A protein surface that mixes oily side chains with charged ones poses an awkward chemical problem: a binder has to shield the oily parts from water without leaving the polar groups stranded. The site here is of that kind, built from helix, strand and loop on a putative Se/S carrier protein-like domain-containing protein from Bacillota, and the binder is a nanobody. All structures and outcomes below are computed rather than measured, so real binding may differ.

The target: MLSCVITFPSVYHAFRAKKILRENGILAELIPVPRELSASCEGLAAQVAEHEVDRAVEVLGAKGIAMLQKGVKLIQAY

The starting nanobody: EVQLVESGGGLVQAGGSLRLFCAASGFTVSDYFVAWLRQAPGKRREWVALINDEGETVYADSVKDRFTISRDNAKNTVSLQMNSLKPEDTAIYFCARYDRDNNALWGQGTQVTVSS

Modelled complex:
């Protein structure tokens, strides 16, 4: 179950992040940044399981991937 | 010059389909990330679909399984097939090209109106 997100400065960062996480055995799905996390609603976020988000942030940091929000739990919005 | 031109918009009844086209000139679409976004009256612009330079795609949940983004490299176009249209899909649809600095090149937009 994917329940946390990591956000990025660009769509290019997001796709690089997904590839790096996959290479390290971490499942990530790219989604549009949820409205509650971005006023612009024009970016992509990597959605990862809550139990893997700390490792995902560590792996991406070690690879030098810039991140904006590092593991925010998704809250269902209406 | 470098530009994007959207086409294919129009009026359609709920449950119907439309295909939008984004024609690029001055650059090769397969070298960039290209997206469709939409803006309904009084709302912020939102992502609909994106295709990256390797052909991978991302969709907003609200359009997933109904819309398909695709690229025709020979025609230098990106298209959006929209099926099972709903009144809430009514918006101006824009295509956008993103460079590595996250700078966007925008088209003028094409209106899609879905009547119930």
């Amino acid at each position: 179950m994917l329940s946390c997100v990591i956000t990025f400065p660009s769509v290019y960062h997001a796709f690089r992040a997904k590839k790096i996480l996959r290479e390290n055995g971490i499942l990530a799905e790219l989604i549009p940044v949820p409205r509650e996390l971005s006023a612009s609603c024009e970016g992509l976020a990597a959605q990862v399981a809550e139990h893997e988000v700390d490792r995902a942030v560590e792996v991406l940091g070690a690879k030098g991937i810039a991140m904006l929000q590092k593991g925010v739990k998704l809250i269902q919005a209406y | 010059e470098v530009q994007l031109v959207e086409s294919g918009g129009g009026l359609v009844q709920a449950g119907g389909s439309l295909r939008l086209f984004c024609a690029a000139s001055g650059f090769t679409v397969s070298d960039y990330f290209v997206a469709w976004l939409r803006q309904a009256p009084g709302k912020r612009r939102e992502w609909v679909a994106l295709i990256n330079d390797e052909g991978e795609t991302v969709y907003a949940d609200s359009v997933k399984d109904r819309f398909t983004i695709s690229r025709d490299n020979a025609k230098n176009t990106v298209s959006l097939q929209m099926n099972s249209l709903k009144p809430e899909d009514t918006a101006i649809y824009f295509c956008a090209r993103y460079d590595r600095d996250n700078n966007a090149l925008w088209g003028q937009g094409t209106q899609v109106t879905v009547s119930s």

Residues are numbered sequentially along each chain, with no antibody scheme. At the start, the nanobody's Phe33 lies against the target's Val11, Tyr12 and Phe15, while its Leu50, Asn52, Glu56 and Val58 gather around that same Phe15. From the framework, Trp47 and Arg45 reach the target's Glu42, the arginine through a salt bridge.

Is the Ala104 to His variant a weaker or stronger partner for the target? Prediction: stronger, it appears. Alanine at this CDR3 position makes no steady contact, whereas histidine rests against the target's Glu42 and hydrogen bonds to it. The nanobody's Tyr98 also engages Glu42, though contacts with the target's Ala39 and Ser10 fall away. Giving an acidic residue a polar partner probably helps, and His104 enters the working design.

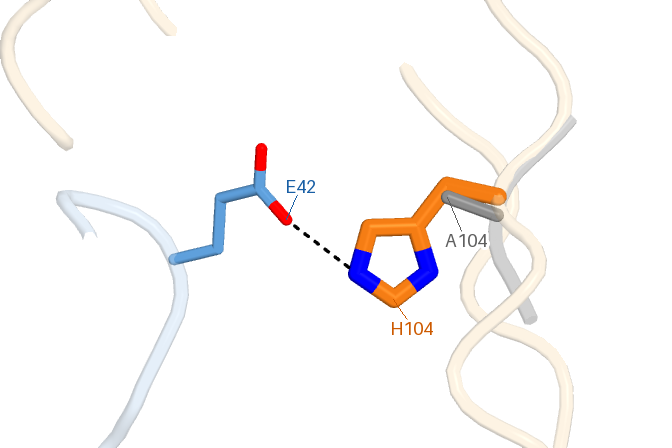
Ala104 to His beside the target's Glu42, with the old side chain gray, the new one orange and the target blue. Throughout, dashed lines are the polar contacts of just the one model drawn; the description keeps to bonds found in a majority of the models.

How does mutating Leu50 to Met and Asp99 to Thr change binding? Prediction: it erodes binding. In CDR2, methionine keeps leucine's contact with the target's Phe15 and adds Val11, while position 99 only grazes the target's Tyr12 either way. A flexible methionine may cost more to hold still, but the two mutations cannot be separated here. Neither is kept.

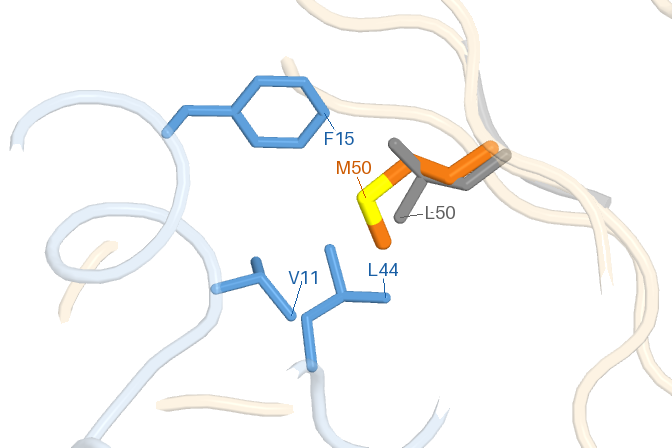
Leu50 to Met, with the target's Val11, Phe15 and Leu44.

Is the binder improved by Phe33 to Leu together with Leu50 to Ile? Prediction: it appears not; binding worsens. Leu33 meets the same target residues as phenylalanine, and Ile50 adds the target's Leu44. However, the nanobody's Val58 lets go of Leu44, and its Tyr98 stops leaning on the target's Glu42. Leucine may cover the patch less fully than a flat ring, though either mutation could be responsible. The working design stands.

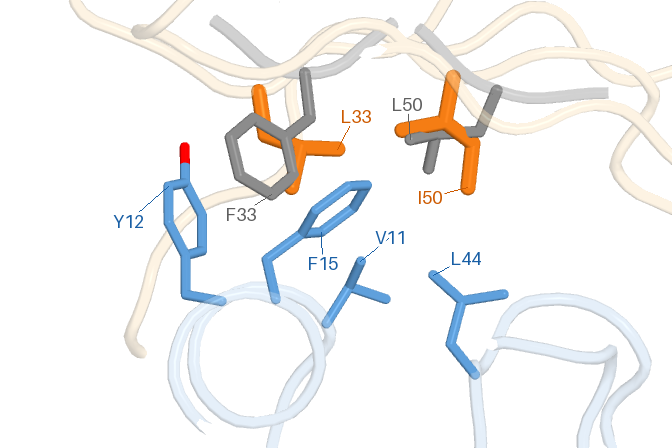
Phe33 to Leu and Leu50 to Ile, with the target's Val11, Tyr12, Phe15 and Leu44.

How does Tyr32 to His alter recognition of the target? Prediction: recognition improves. This CDR1 tyrosine only brushes the target's Tyr12, and histidine has no lasting contact at all. Neighbouring Phe33 even loses its backbone hydrogen bond to Tyr12, so the contacts do not explain the gain. His32 is carried forward.

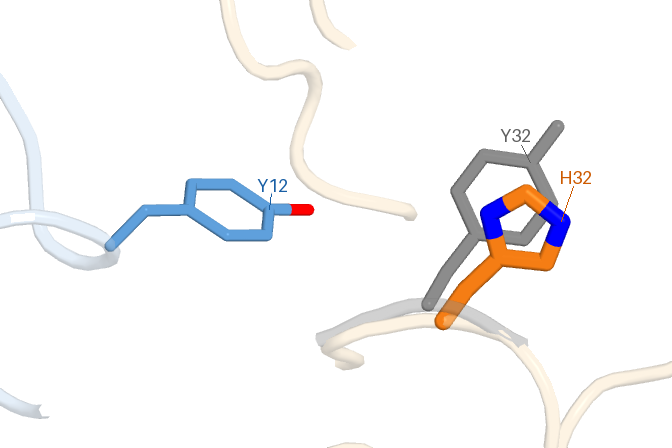
Tyr32 to His near the target's Tyr12.

Does Phe33 to Ile with Leu50 to Val strengthen, weaken or preserve binding? Prediction: weakens it greatly, by this estimate. Both smaller side chains keep their target partners, and the backbone hydrogen bond from position 33 returns. The nanobody's Glu54 gains a salt bridge to the target's Lys19, while its Tyr98 loses packing against the target's Glu42. Shrinking two side chains around the target's Phe15 plausibly loosens the fit, and the pair is dropped.

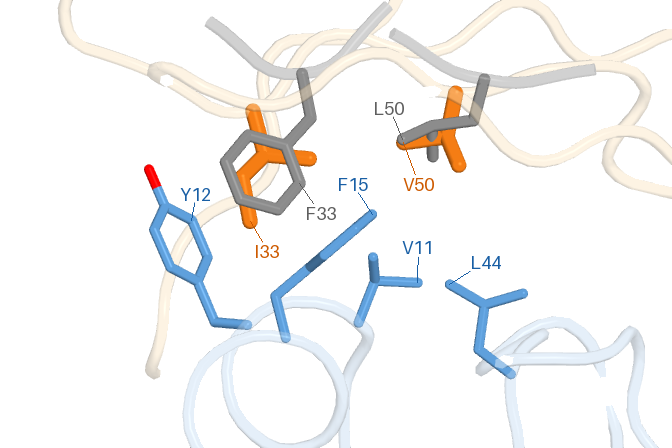
Phe33 to Ile and Leu50 to Val, with the target's Val11, Tyr12, Phe15 and Leu44.

Is a variant with His32 to Val and Tyr98 to Met a weaker or stronger partner? Prediction: it looks stronger. Val32 just skims the target's Tyr12. Met98 gives up tyrosine's contacts with the target's Glu42 but keeps the packing against Val11 and the backbone hydrogen bond to Tyr12. Elsewhere in the nanobody, Phe33 regains its backbone hydrogen bond, Trp47 reaches the target's Val11, and Arg44 settles against the target's Arg35. Snugger packing around Val11 may be the benefit, though neither mutation can claim it alone. Both join the working design.

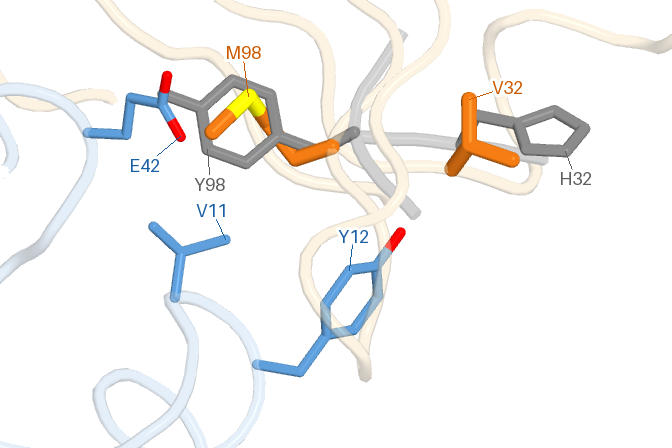
Tyr98 to Met and His32 to Val, with the target's Val11, Tyr12 and Glu42.

What does Phe33 to Tyr do to binding? Prediction: it leaves binding about as it is. Tyrosine preserves the contacts with the target's Val11, Tyr12 and Phe15, suggesting that the ring does the work and the hydroxyl is merely tolerated. The target's Arg35 trades packing with the nanobody's Arg44 for a salt bridge to its Glu46. Phenylalanine stays.

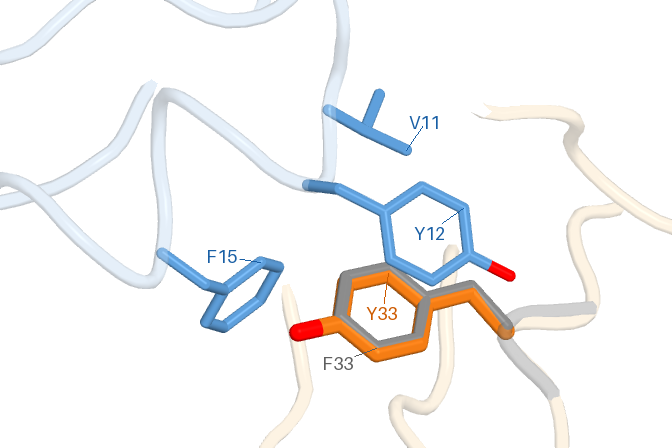
Phe33 to Tyr, with the target's Val11, Tyr12 and Phe15.

Is the binder improved by Asn52 to Lys and Val58 to Arg? Prediction: it appears not; binding worsens sharply. Before this step, both CDR2 residues touch the target's Phe15, and Val58 also meets the target's Leu30 and Leu44. The variant cannot be placed reliably, so its contacts are unknown. Two long, positively charged side chains probably suit this oily patch poorly, and both are discarded.

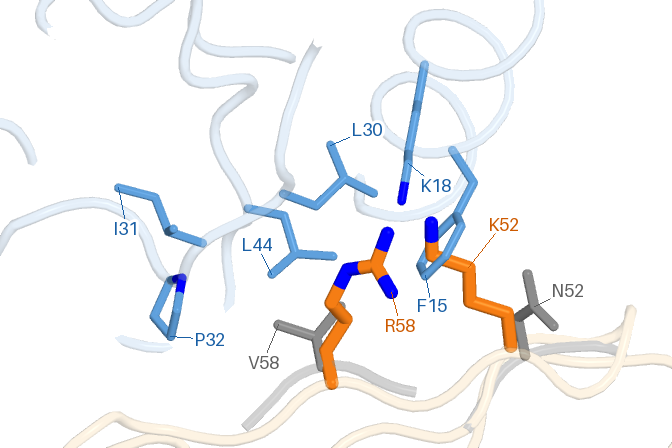
Val58 to Arg and Asn52 to Lys laid onto the earlier design's pose, with target residues including Phe15, Lys18, Leu30 and Leu44.

How does Asn52 to Thr alter recognition? Prediction: recognition becomes much worse. Threonine still touches the target's Phe15, but the nanobody's Val58 loses the target's Leu44. Branching close to the backbone may disturb CDR2, although so small a change in contacts hardly accounts for so large a drop. Asn52 remains.

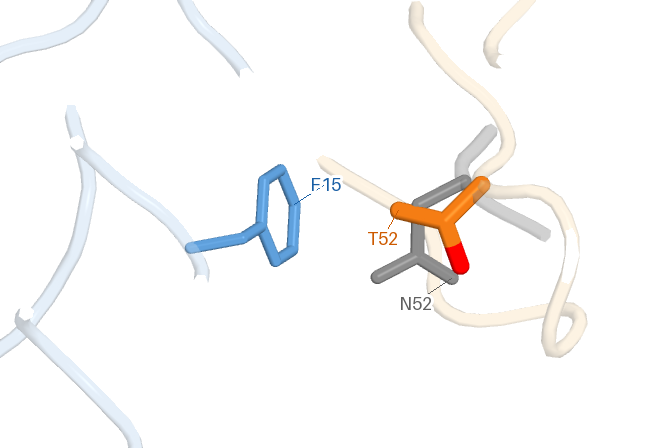
Asn52 to Thr beside the target's Phe15.

Does Val32 to Pro with Glu56 to Met strengthen, weaken or preserve binding? Prediction: weakens it severely, by this estimate. Position 32 still grazes the target's Tyr12, and position 56 still lies against its Phe15, while the nanobody's Arg44 parts from the target's Arg35. Proline could strain CDR1, or the glutamate's charge could matter, but the contacts do not decide it. The working design is unchanged.

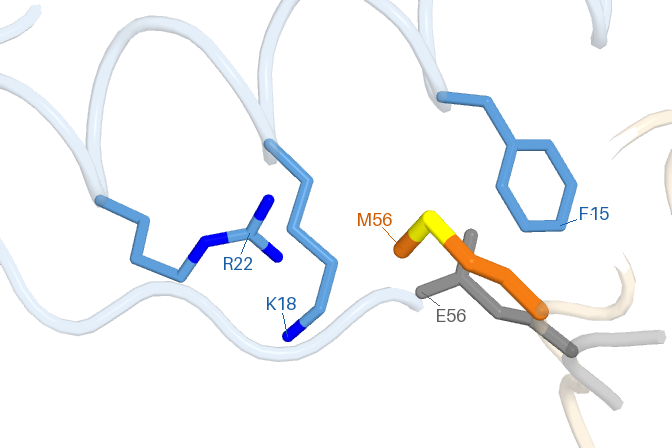
Glu56 to Met, with the target's Phe15, Lys18 and Arg22.

Is a variant with Tyr59 to Asp and Asp99 to Thr a weaker or stronger partner? Prediction: stronger, it seems. Before and after, position 59 only brushes the target's Pro32, and position 99 its Ser10 and Tyr12. The nanobody's Arg44 stops resting on the target's Arg35, which leaves the gain unexplained. Thr99 also featured in the losing step with Met50, a reminder that a pair's outcome does not tell us what each member does. Both mutations are kept.

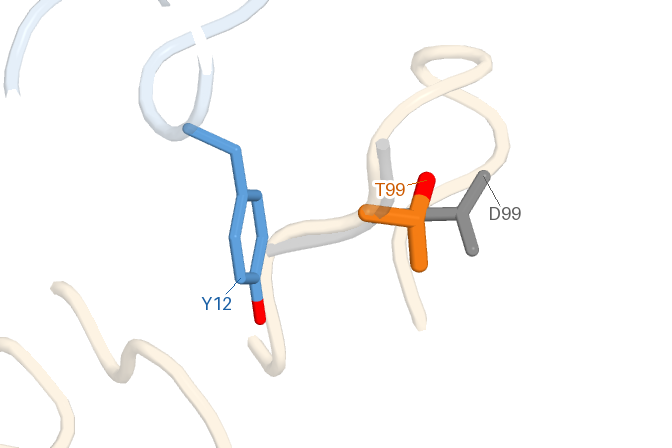
Asp99 to Thr near the target's Tyr12.

How does Phe33 to Trp change binding? Prediction: it erodes binding badly. Phenylalanine fits against the target's Val11, Tyr12 and Phe15, whereas the tryptophan variant finds no convincing position on the target. Since tyrosine is tolerated, the likely trouble is the bulk of the double ring. Phe33 is retained.

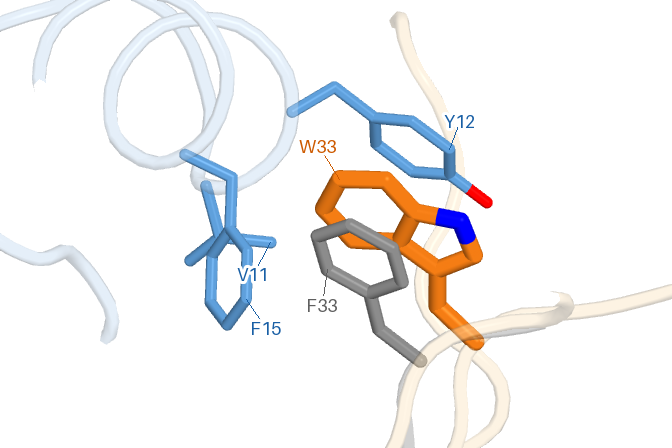
Phe33 to Trp, with the target's Val11, Tyr12 and Phe15.

Is the binder improved by Asn52 to Leu? Prediction: apparently not; binding is far worse. Leucine might seem a natural neighbour for the target's Phe15, yet no trustworthy complex emerges. Taken with threonine, this suggests that asparagine offers more than packing, perhaps using its amide to support the shape of CDR2. It stays in place.

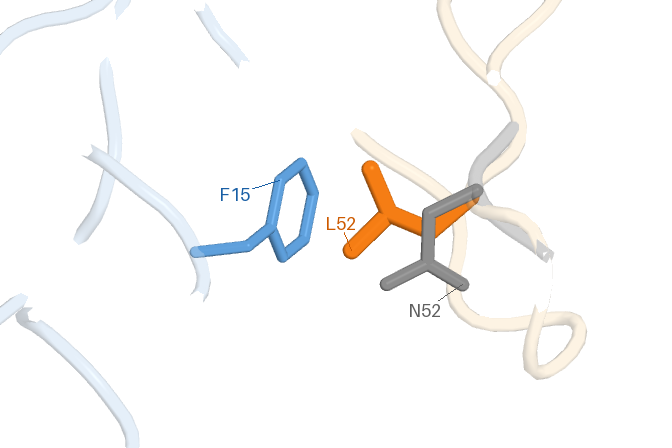
Asn52 to Leu laid onto the earlier design's pose, beside the target's Phe15.

How do Val58 to Leu and Arg100 to Ala alter recognition? Prediction: recognition worsens markedly. Leu58 keeps the target's Phe15, Leu30 and Leu44, and Ala100 still meets its Tyr12, but the nanobody's His104 loses the hydrogen bond to the target's Glu42. Leucine may crowd its patch, or alanine may offer the tyrosine ring too little surface. Neither is adopted.

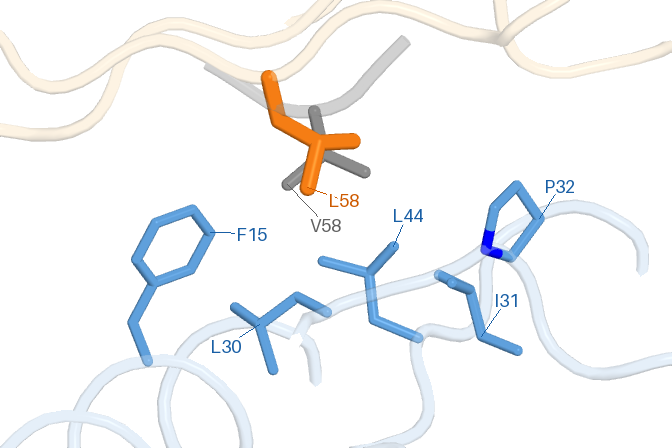
Val58 to Leu, with the target's Phe15, Leu30, Ile31, Pro32 and Leu44.

Does Phe33 to Leu with Thr99 to Val strengthen, weaken or preserve binding? Prediction: weakens it greatly, by this estimate. The step removes the ring facing the target's Val11, Tyr12 and Phe15, along with a hydroxyl at the rim, and leaves no dependable arrangement to inspect. Loss of the ring fits the earlier results, though Val99 may contribute. Both are set aside.

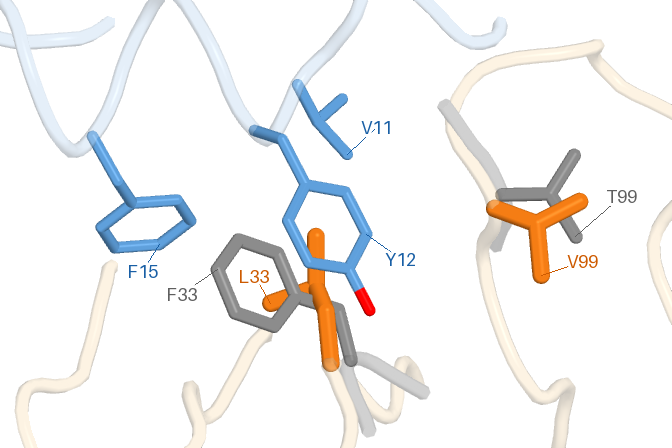
Phe33 to Leu and Thr99 to Val, with the target's Val11, Tyr12 and Phe15.

Is the Asp59 to Trp variant a weaker or stronger partner? Prediction: weaker, it appears. Despite its size, tryptophan only skims the target's Pro32, as aspartate does, and the nanobody's Arg44 gains a hydrogen bond to the backbone of the target's Ala39. These contacts offer no clear reason for the decline. Asp59 stays.

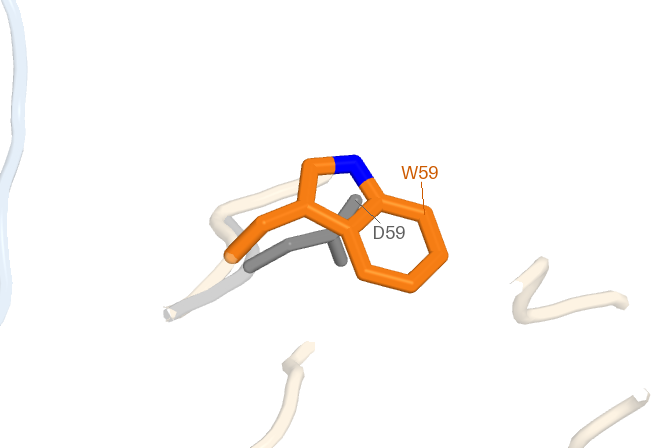
Asp59 to Trp, with no target residue close enough to be drawn.

The best design overall therefore carries Tyr32 to Val, Tyr59 to Asp, Tyr98 to Met, Asp99 to Thr and Ala104 to His. It is predicted to be a far better binder than the starting nanobody, and its interface is modelled with confidence.

The final nanobody: EVQLVESGGGLVQAGGSLRLFCAASGFTVSDVFVAWLRQAPGKRREWVALINDEGETVDADSVKDRFTISRDNAKNTVSLQMNSLKPEDTAIYFCARMTRDNNHLWGQGTQVTVSS

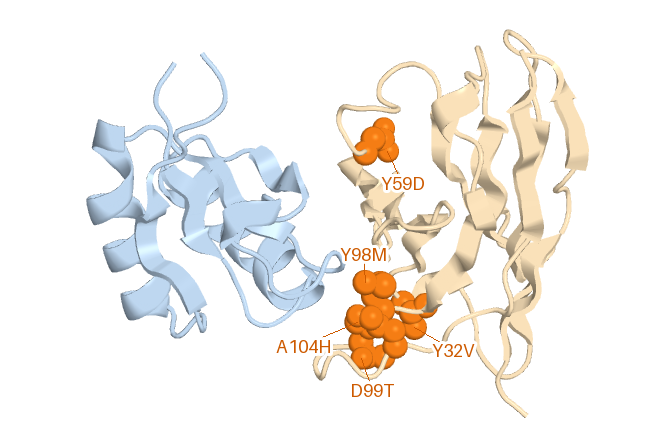
The whole final complex, with the target pale blue, the nanobody pale orange and the side chains that differ from the start as orange spheres.

What does this target want from a binder? Against its Val11, Tyr12 and Phe15, the predictions favor a single aromatic ring at nanobody position 33, either phenylalanine or tyrosine. Around the target's Phe15 they favor keeping the nanobody's Asn52, with the hydrophobic Leu50 and Val58 alongside, although those two are changed only in paired mutations. In CDR3, Met98 and Arg100 cover the target's Val11 and Tyr12. The target's Glu42 is best served by polar partners, a hydrogen bond from His104 and a salt bridge from Arg45, with the framework's Trp47 and Trp106 packed beside it.

The predictions argue against tryptophan at nanobody positions 33 or 59 and against threonine or leucine at 52. Less directly, they also disfavor aliphatic side chains at 33 and long, positively charged ones at 52 and 58. On the whole they favor preserving the close fit around the target's Phe15 and looking for gains in CDR3 and at the rim of the interface.